Minibinder variants against the FKBP-type domain of trigger factor

A phenylalanine on a loop, surrounded by other aromatic side chains, marked the centre of the binding site on the FKBP-type PPIase domain of trigger factor from Methylobacterium radiotolerans. All structures and effects on binding were computed rather than measured.

Target sequence: GDRVTIDFVGRIDGEEFQGGKGEGIDLELGSGSFIPGFEDQLVGAKVGDKRLVKVTFPESYGAEHLAGKDAEFDVTVTKIQAAGEA

Starting minibinder, 93 residues: SFLVRRVVRRFFRRMYRRYSRGLSKKDRAELRALARKQARQFIRMGESVVRENPDVDIRAMSDDELLEFLKANLEPPLLIFQRQFANEVRRRR

Predicted complex (target, then binder):
């Protein structure tokens, strides 16, 4: 799928959590590289889009303080590369 | 800081070596470049974590302690990096 570059800030119960921020993070849509449902909410995004992405960390997530928690991520899409671009 | 750079580079180099075993020279070179890019990004985030936690004295930590501190404070982006790397390995196997 398309590759996006994103900045994100994650919150649980309205509060930012440690590790919930990323800047300039490359993510290939459809790759399964992050929390289930995260990538799906970025499908069709354009550069400059801001999206509120709502996910639940899996119960099996490695960080116990995040496992099973509902989180909201404020995501800004800063770059898009169509699938197959080199 | 030097300490953050050292532990992060070691971590991503070990990831690269572990998962790229048995692949062609070309494929290993590409995966090494990816791991190095991820390490640079993770270093930047790790330096920010240290700045945001001035009460934590990283100089008093062993390398393993510092790595675990960084991983614990950067788990979402680390998950992205590790899964991205794993997916790129799968494409080449």

That residue, target Phe34, formed a hydrophobic patch with Phe8, Ile25, Phe57 and Tyr61. Binder helix 3 lay across the patch, while helix 2 met the target strand around Gly24 to Asp26. Each variant was made from the best binder so far, the current lead, and compared with it.

(1) K25A and S48R changed two residues of binder helix 2, neither in lasting contact with the target. For this variant, the predicted affinity improved. Ala25 made no steady contact, but Arg48 lay against target Lys21 and hydrogen-bonded to its backbone. The longer reach of arginine was a plausible cause, although the edits were not tested separately. Both were carried forward.

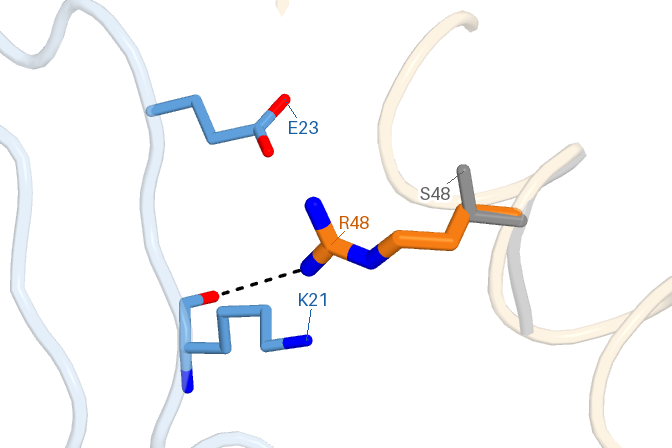
S48R near target Lys21 and Glu23, with the old side chain in gray, the new one in orange and target residues in blue. Here and below, any dashes link polar atoms that lie close in one sampled model; the text counts only contacts that most of the models share.

(2) L79S replaced a helix 3 leucine that rested against target Phe34 and Tyr61. With this edit, the binder was predicted to bind more loosely. Ser79 only grazed target Ser33 and Tyr61, and binder Arg83 lost its hydrogen bond to the Phe34 backbone, although binder Pro77 gained contact with target Phe8. A small polar side chain probably covered the aromatic surface poorly.

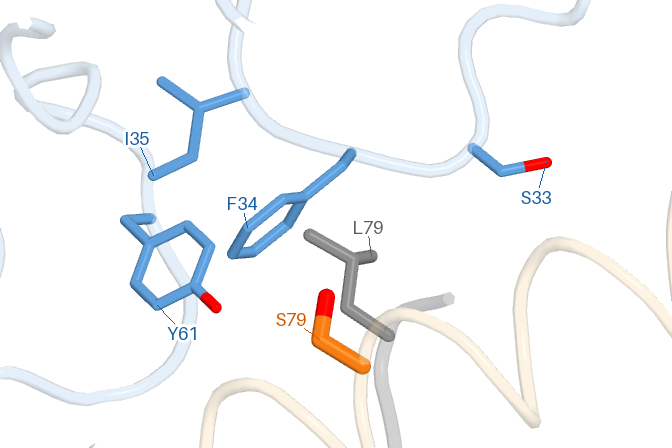
L79S with target Ser33, Phe34, Ile35 and Tyr61.

(3) E88Q neutralized a helix 3 glutamate that formed a salt bridge with target Arg3 but also sat near the negative charge of target Glu28. The change was computed to be destabilizing for binding. Gln88 had no lasting partner, and contacts from binder Pro76 to target Leu66 and binder Asn87 to target Ser33 disappeared. The salt bridge apparently outweighed the repulsion.

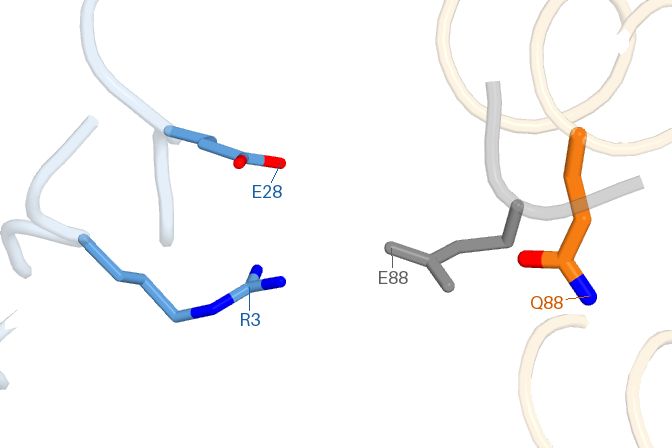
E88Q with target Arg3 and Glu28.

(4) P76N replaced a helix 3 proline that touched target Gly19, Phe34 and Leu66. After this edit, the modelled binder held on about as tightly as the current lead. Asn76 contacted target Phe8, Gly19 and Phe34 and hydrogen-bonded to Tyr61 and the Gly19 backbone, while binder Arg48 lost its hold on target Lys21. The cost of burying a polar amide may have offset the new bonds. Proline was retained.

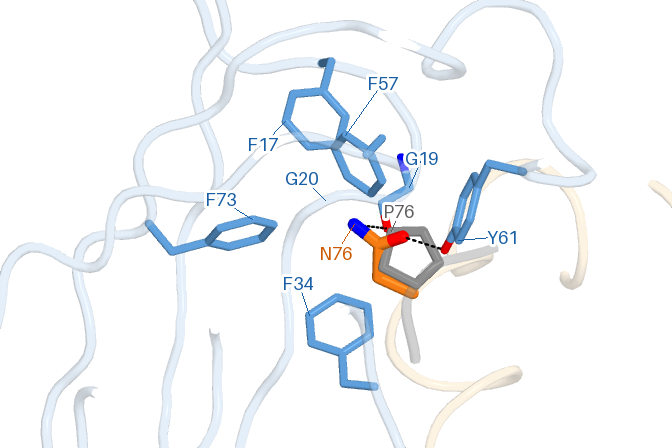
P76N with target Phe17, Gly19, Phe34, Phe57, Tyr61 and Phe73.

(5) R59S changed a binder loop residue with no steady target contact, and L79A shortened the leucine lying against target Phe34 and Tyr61. With both included, the binder was expected to underperform the current lead. Ala79 still reached Tyr61 but not Phe34. The edits were not separated, but the result agreed with L79S in suggesting that position 79 needed hydrophobic bulk.

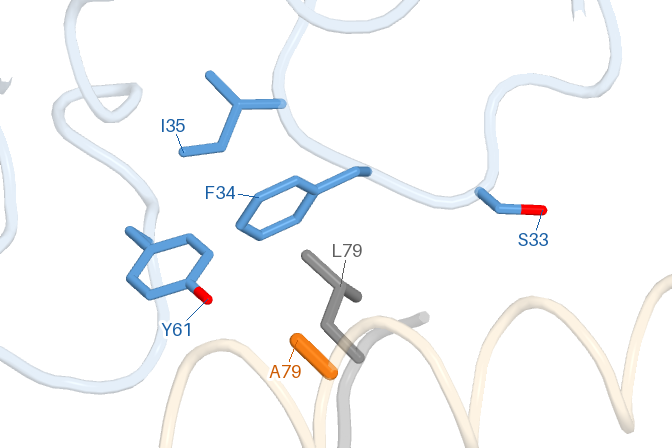
L79A with target Ser33, Phe34, Ile35 and Tyr61.

(6) Q41A removed a helix 2 amide that hydrogen-bonded to the backbone of target Gly24. For this variant, the predicted affinity held steady. Ala41 had no regular partner, while binder Glu75 gained packing and a hydrogen bond with target Tyr61. Either the original bond contributed little or the new contacts may have compensated. The edit was not kept.

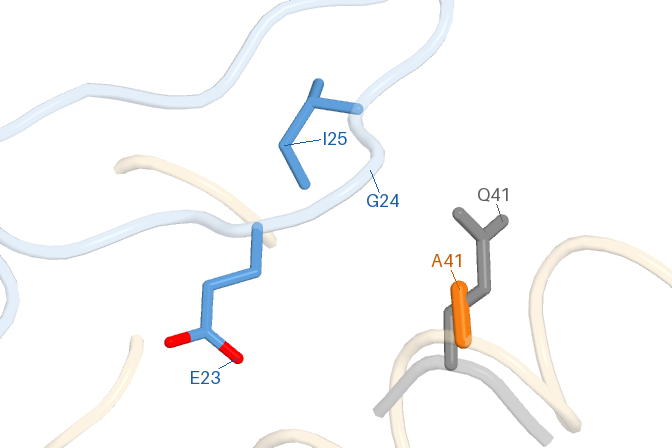
Q41A with target Glu23, Gly24 and Ile25.

(7) E75Y put an aromatic ring in place of a helix 3 glutamate that leaned on target Ala63. This binder was predicted to bind far more loosely. It could not be placed reliably on the target, so no contacts explained the result. The ring may have been too bulky beside the target loop.

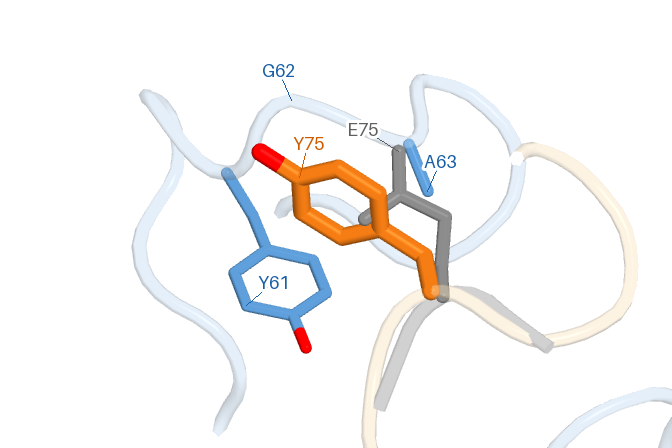
E75Y with target Tyr61, Gly62 and Ala63.

(8) N87Q lengthened a helix 3 side chain that hydrogen-bonded to target Ser33 and the backbone of Ser31. The change was modelled as destabilizing for binding. Gln87 merely brushed these serines. Because the amide group was unchanged, the extra methylene probably moved it out of hydrogen-bonding position.

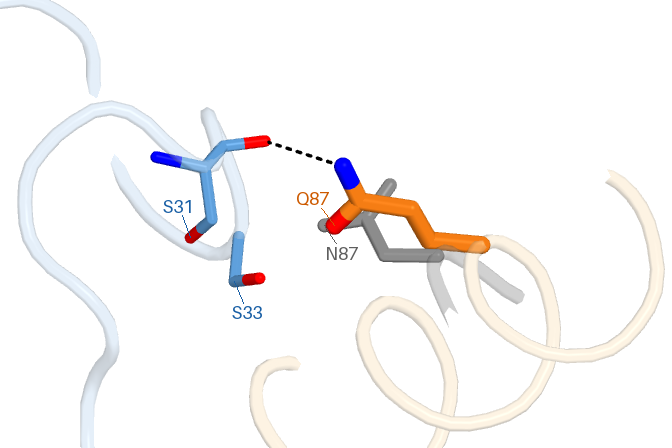
N87Q with target Ser31 and Ser33.

(9) M45I exchanged a helix 2 methionine that lay against target Ile25 for a branched side chain. After this edit, the binder was predicted to hold on far more loosely than the current lead. No dependable arrangement of the complex emerged. Isoleucine branches close to the backbone and may not have fitted where flexible methionine did.

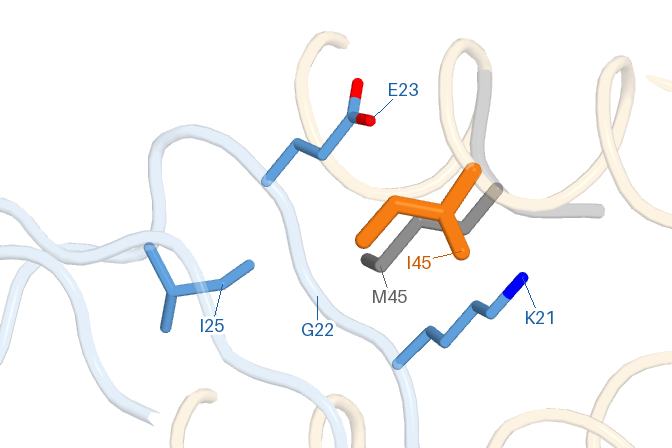
M45I with target Lys21, Gly22, Glu23 and Ile25.

(10) P76L placed leucine at the helix 3 position where proline touched target Gly19, Phe34 and Leu66. With it included, the binder was expected to outbind the current lead. Leu76 reached target Phe8, Phe17, Gly20, Phe34, Phe57 and Phe73, and took over from binder Asn73 the backbone hydrogen bond to target Gly19. Binder Arg48 shifted from target Lys21 to Glu23, and binder Glu75 hydrogen-bonded to target His65. Leucine probably filled the aromatic pocket more completely, and this variant became the current lead.

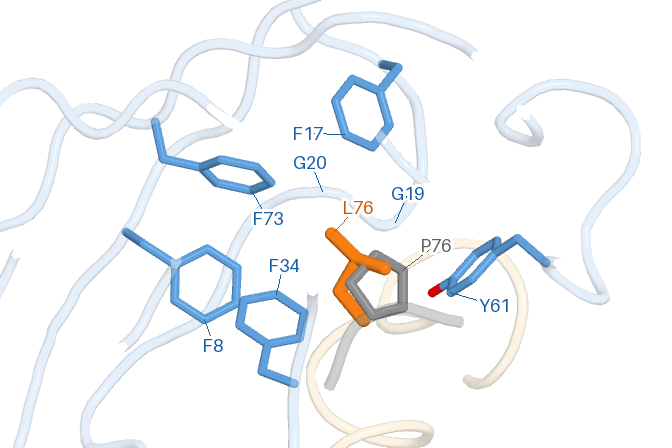
P76L with target Phe8, Phe17, Gly19, Phe34, Tyr61 and Phe73.

(11) A72S added a hydroxyl to a helix 3 alanine that only skimmed target Gln18 and Gly19. For this variant, the computed affinity was about the same. Ser72 remained just as marginal, and binder Arg48 lost its packing against target Glu23. The position seemed too peripheral for the hydroxyl to matter, and alanine was retained.

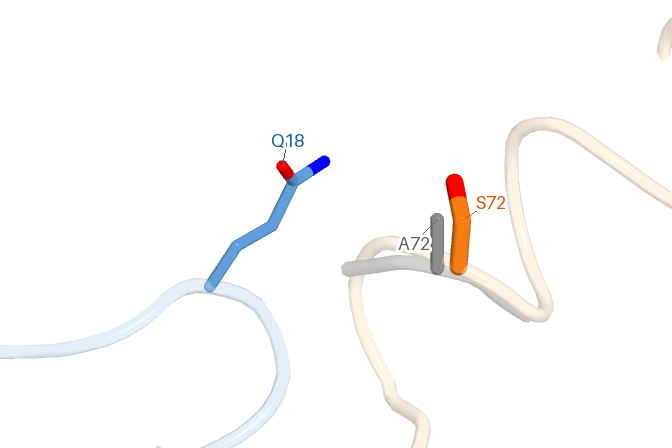
A72S with target Gln18.

(12) R48H replaced the helix 2 arginine that lay against target Glu23 in a salt bridge, and L76Y replaced the leucine in the target's phenylalanine-lined pocket. With these edits, the binder was predicted to bind much more loosely. Its placement was too uncertain to assign contacts. Tyrosine may have overfilled the pocket, or histidine may have failed to pair with Glu23, but neither edit could be singled out.

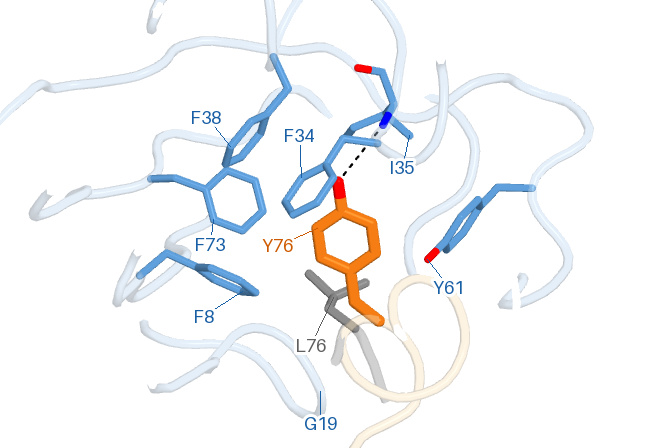
L76Y with target Phe8, Phe34, Ile35, Phe38, Tyr61 and Phe73.

(13) P77Y enlarged a helix 3 proline nestled against target Phe8, Lys21 and Ile25. The change was computed to be strongly destabilizing for binding. Tyr77 touched target Gly22 and Ile25 and hydrogen-bonded to the Glu23 backbone, but missed Phe8. Binder Met45 and Arg48 lost their packing against target Ile25 and Glu23, respectively, suggesting that the ring disturbed a close fit.

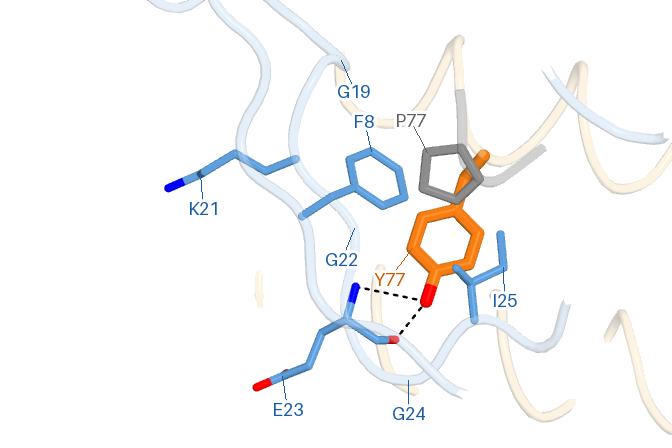
P77Y with target Phe8, Lys21, Gly22, Glu23 and Ile25.

(14) L76A trimmed the leucine that contacted target Phe8, Phe17, Gly20, Phe34, Phe57 and Phe73. After this edit, the modelled binder held on more loosely than the current lead. Ala76 kept the backbone hydrogen bond to target Gly19 but packed only against Phe8 and Phe34. Hydrogen bonds regained by binder Arg83 and Asn87 apparently could not make up for a partly empty pocket.

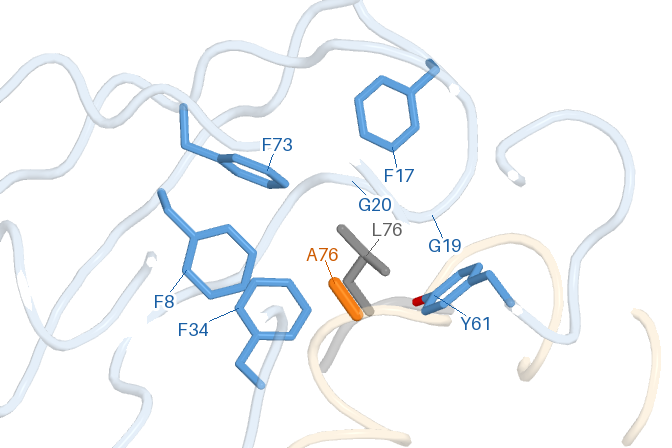
L76A with target Phe8, Phe17, Gly19, Phe34, Tyr61 and Phe73.

(15) A72E introduced a negative charge where the helix 3 alanine lightly touched target Gln18 and Gly19. With it included, the binder was expected to track the current lead closely. Glu72 engaged those residues no further, although binder Arg83 regained its hydrogen bond to the backbone of target Phe34. Like A72S, the edit suggested a tolerant rim position, and it was not kept.

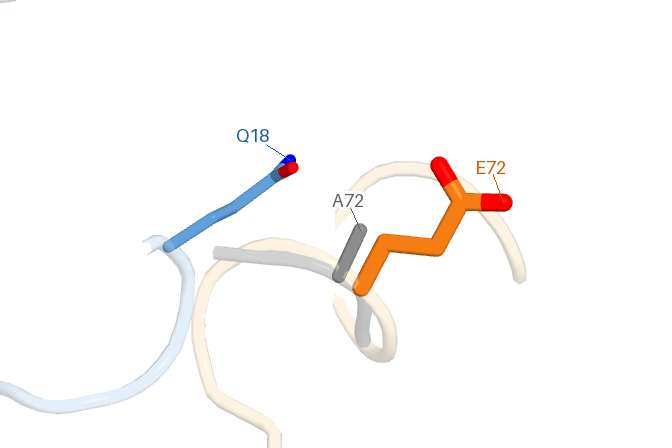
A72E with target Gln18.

(16) R48K replaced the helix 2 arginine paired with target Glu23, and Q84E replaced a helix 3 glutamine that hydrogen-bonded to the backbone of target Asp26. For this variant, the predicted affinity held steady. Lys48 preserved the salt bridge, while Glu84 traded the backbone bond for a salt bridge with target Arg3. The edits may each have been neutral or may have cancelled out. Neither was carried forward.

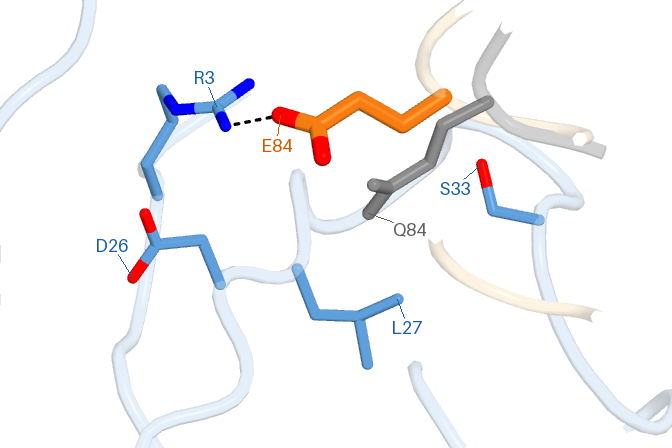
Q84E with target Arg3, Asp26, Leu27 and Ser33.

(17) P77L substituted leucine for the proline that sat against target Phe8, Lys21 and Ile25. This binder was predicted to bind far more loosely. Leu77 retained only the contact with target Ile25, which binder Met45 and Phe81 both lost. As with tyrosine, a larger side chain probably crowded its neighbours, though the loss of proline's backbone constraint may also have mattered.

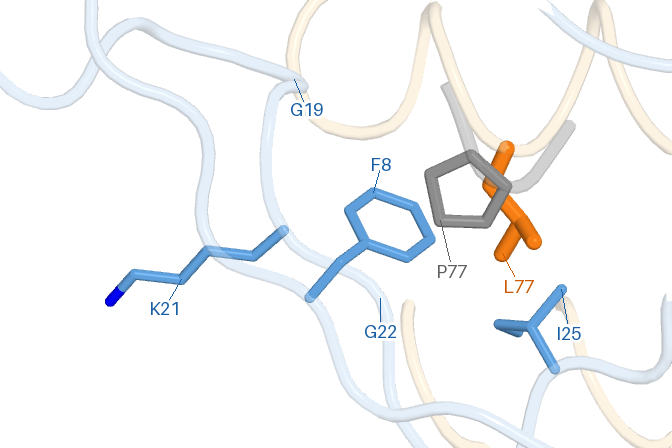
P77L with target Phe8, Gly19, Lys21, Gly22 and Ile25.

(18) Q84N shortened the helix 3 glutamine that hydrogen-bonded to the backbone of target Asp26. The change was computed to be stabilizing for binding. Asn84 kept that bond, and binder Glu88 recovered its salt bridge with target Arg3, which the current lead lacked. Binder Glu75 lost its hydrogen bond to target His65. The shorter amide may have seated this end of the helix better, and the edit was kept.

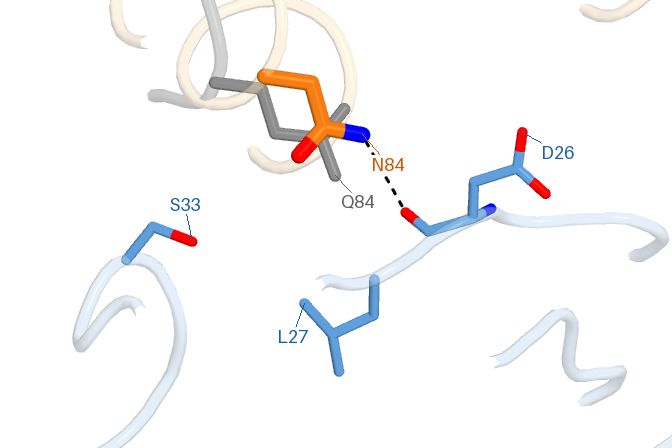
Q84N with target Asp26, Leu27 and Ser33.

The best design overall carried K25A, S48R, P76L and Q84N. It was predicted to bind far better than the starting design, and its interface was modelled with confidence.

Final sequence: SFLVRRVVRRFFRRMYRRYSRGLSAKDRAELRALARKQARQFIRMGERVVRENPDVDIRAMSDDELLEFLKANLELPLLIFQRNFANEVRRRR

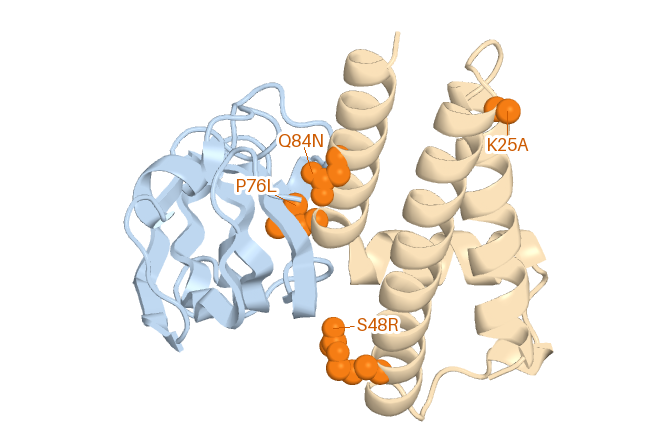
The final complex, with the target in pale blue, the binder in pale orange and side chains that differ from the start as orange spheres.

The predictions favored a closely fitted hydrophobic centre on binder helix 3. Leucine at position 76 suited the target's aromatic pocket better than proline or alanine, while asparagine only matched proline. Binder Leu79 covered target Phe34 and Tyr61, and compact Pro77 and flexible Met45 met target Ile25. Binder Ile80 and Phe81 completed this surface but were not varied.

Around that centre, the predictions favored polar side chains of suitable length and charge. Asparagine did better than glutamine at binder positions 84 and 87, although the Asn87 hydrogen bonds were absent from the final model. Binder Glu88 paired with target Arg3, and either arginine or lysine at position 48 paired with target Glu23. Salt bridges from binder Lys37, Glu52 and Arg91 to target Asp26, Lys21 and Glu28, respectively, were present but untested. Binder positions 41 and 72 tolerated the edits tried. The predictions argued against larger residues at 77, small ones at 79, isoleucine at 45, tyrosine at 75, loss of the charge at 88, and the combination of His48 with Tyr76.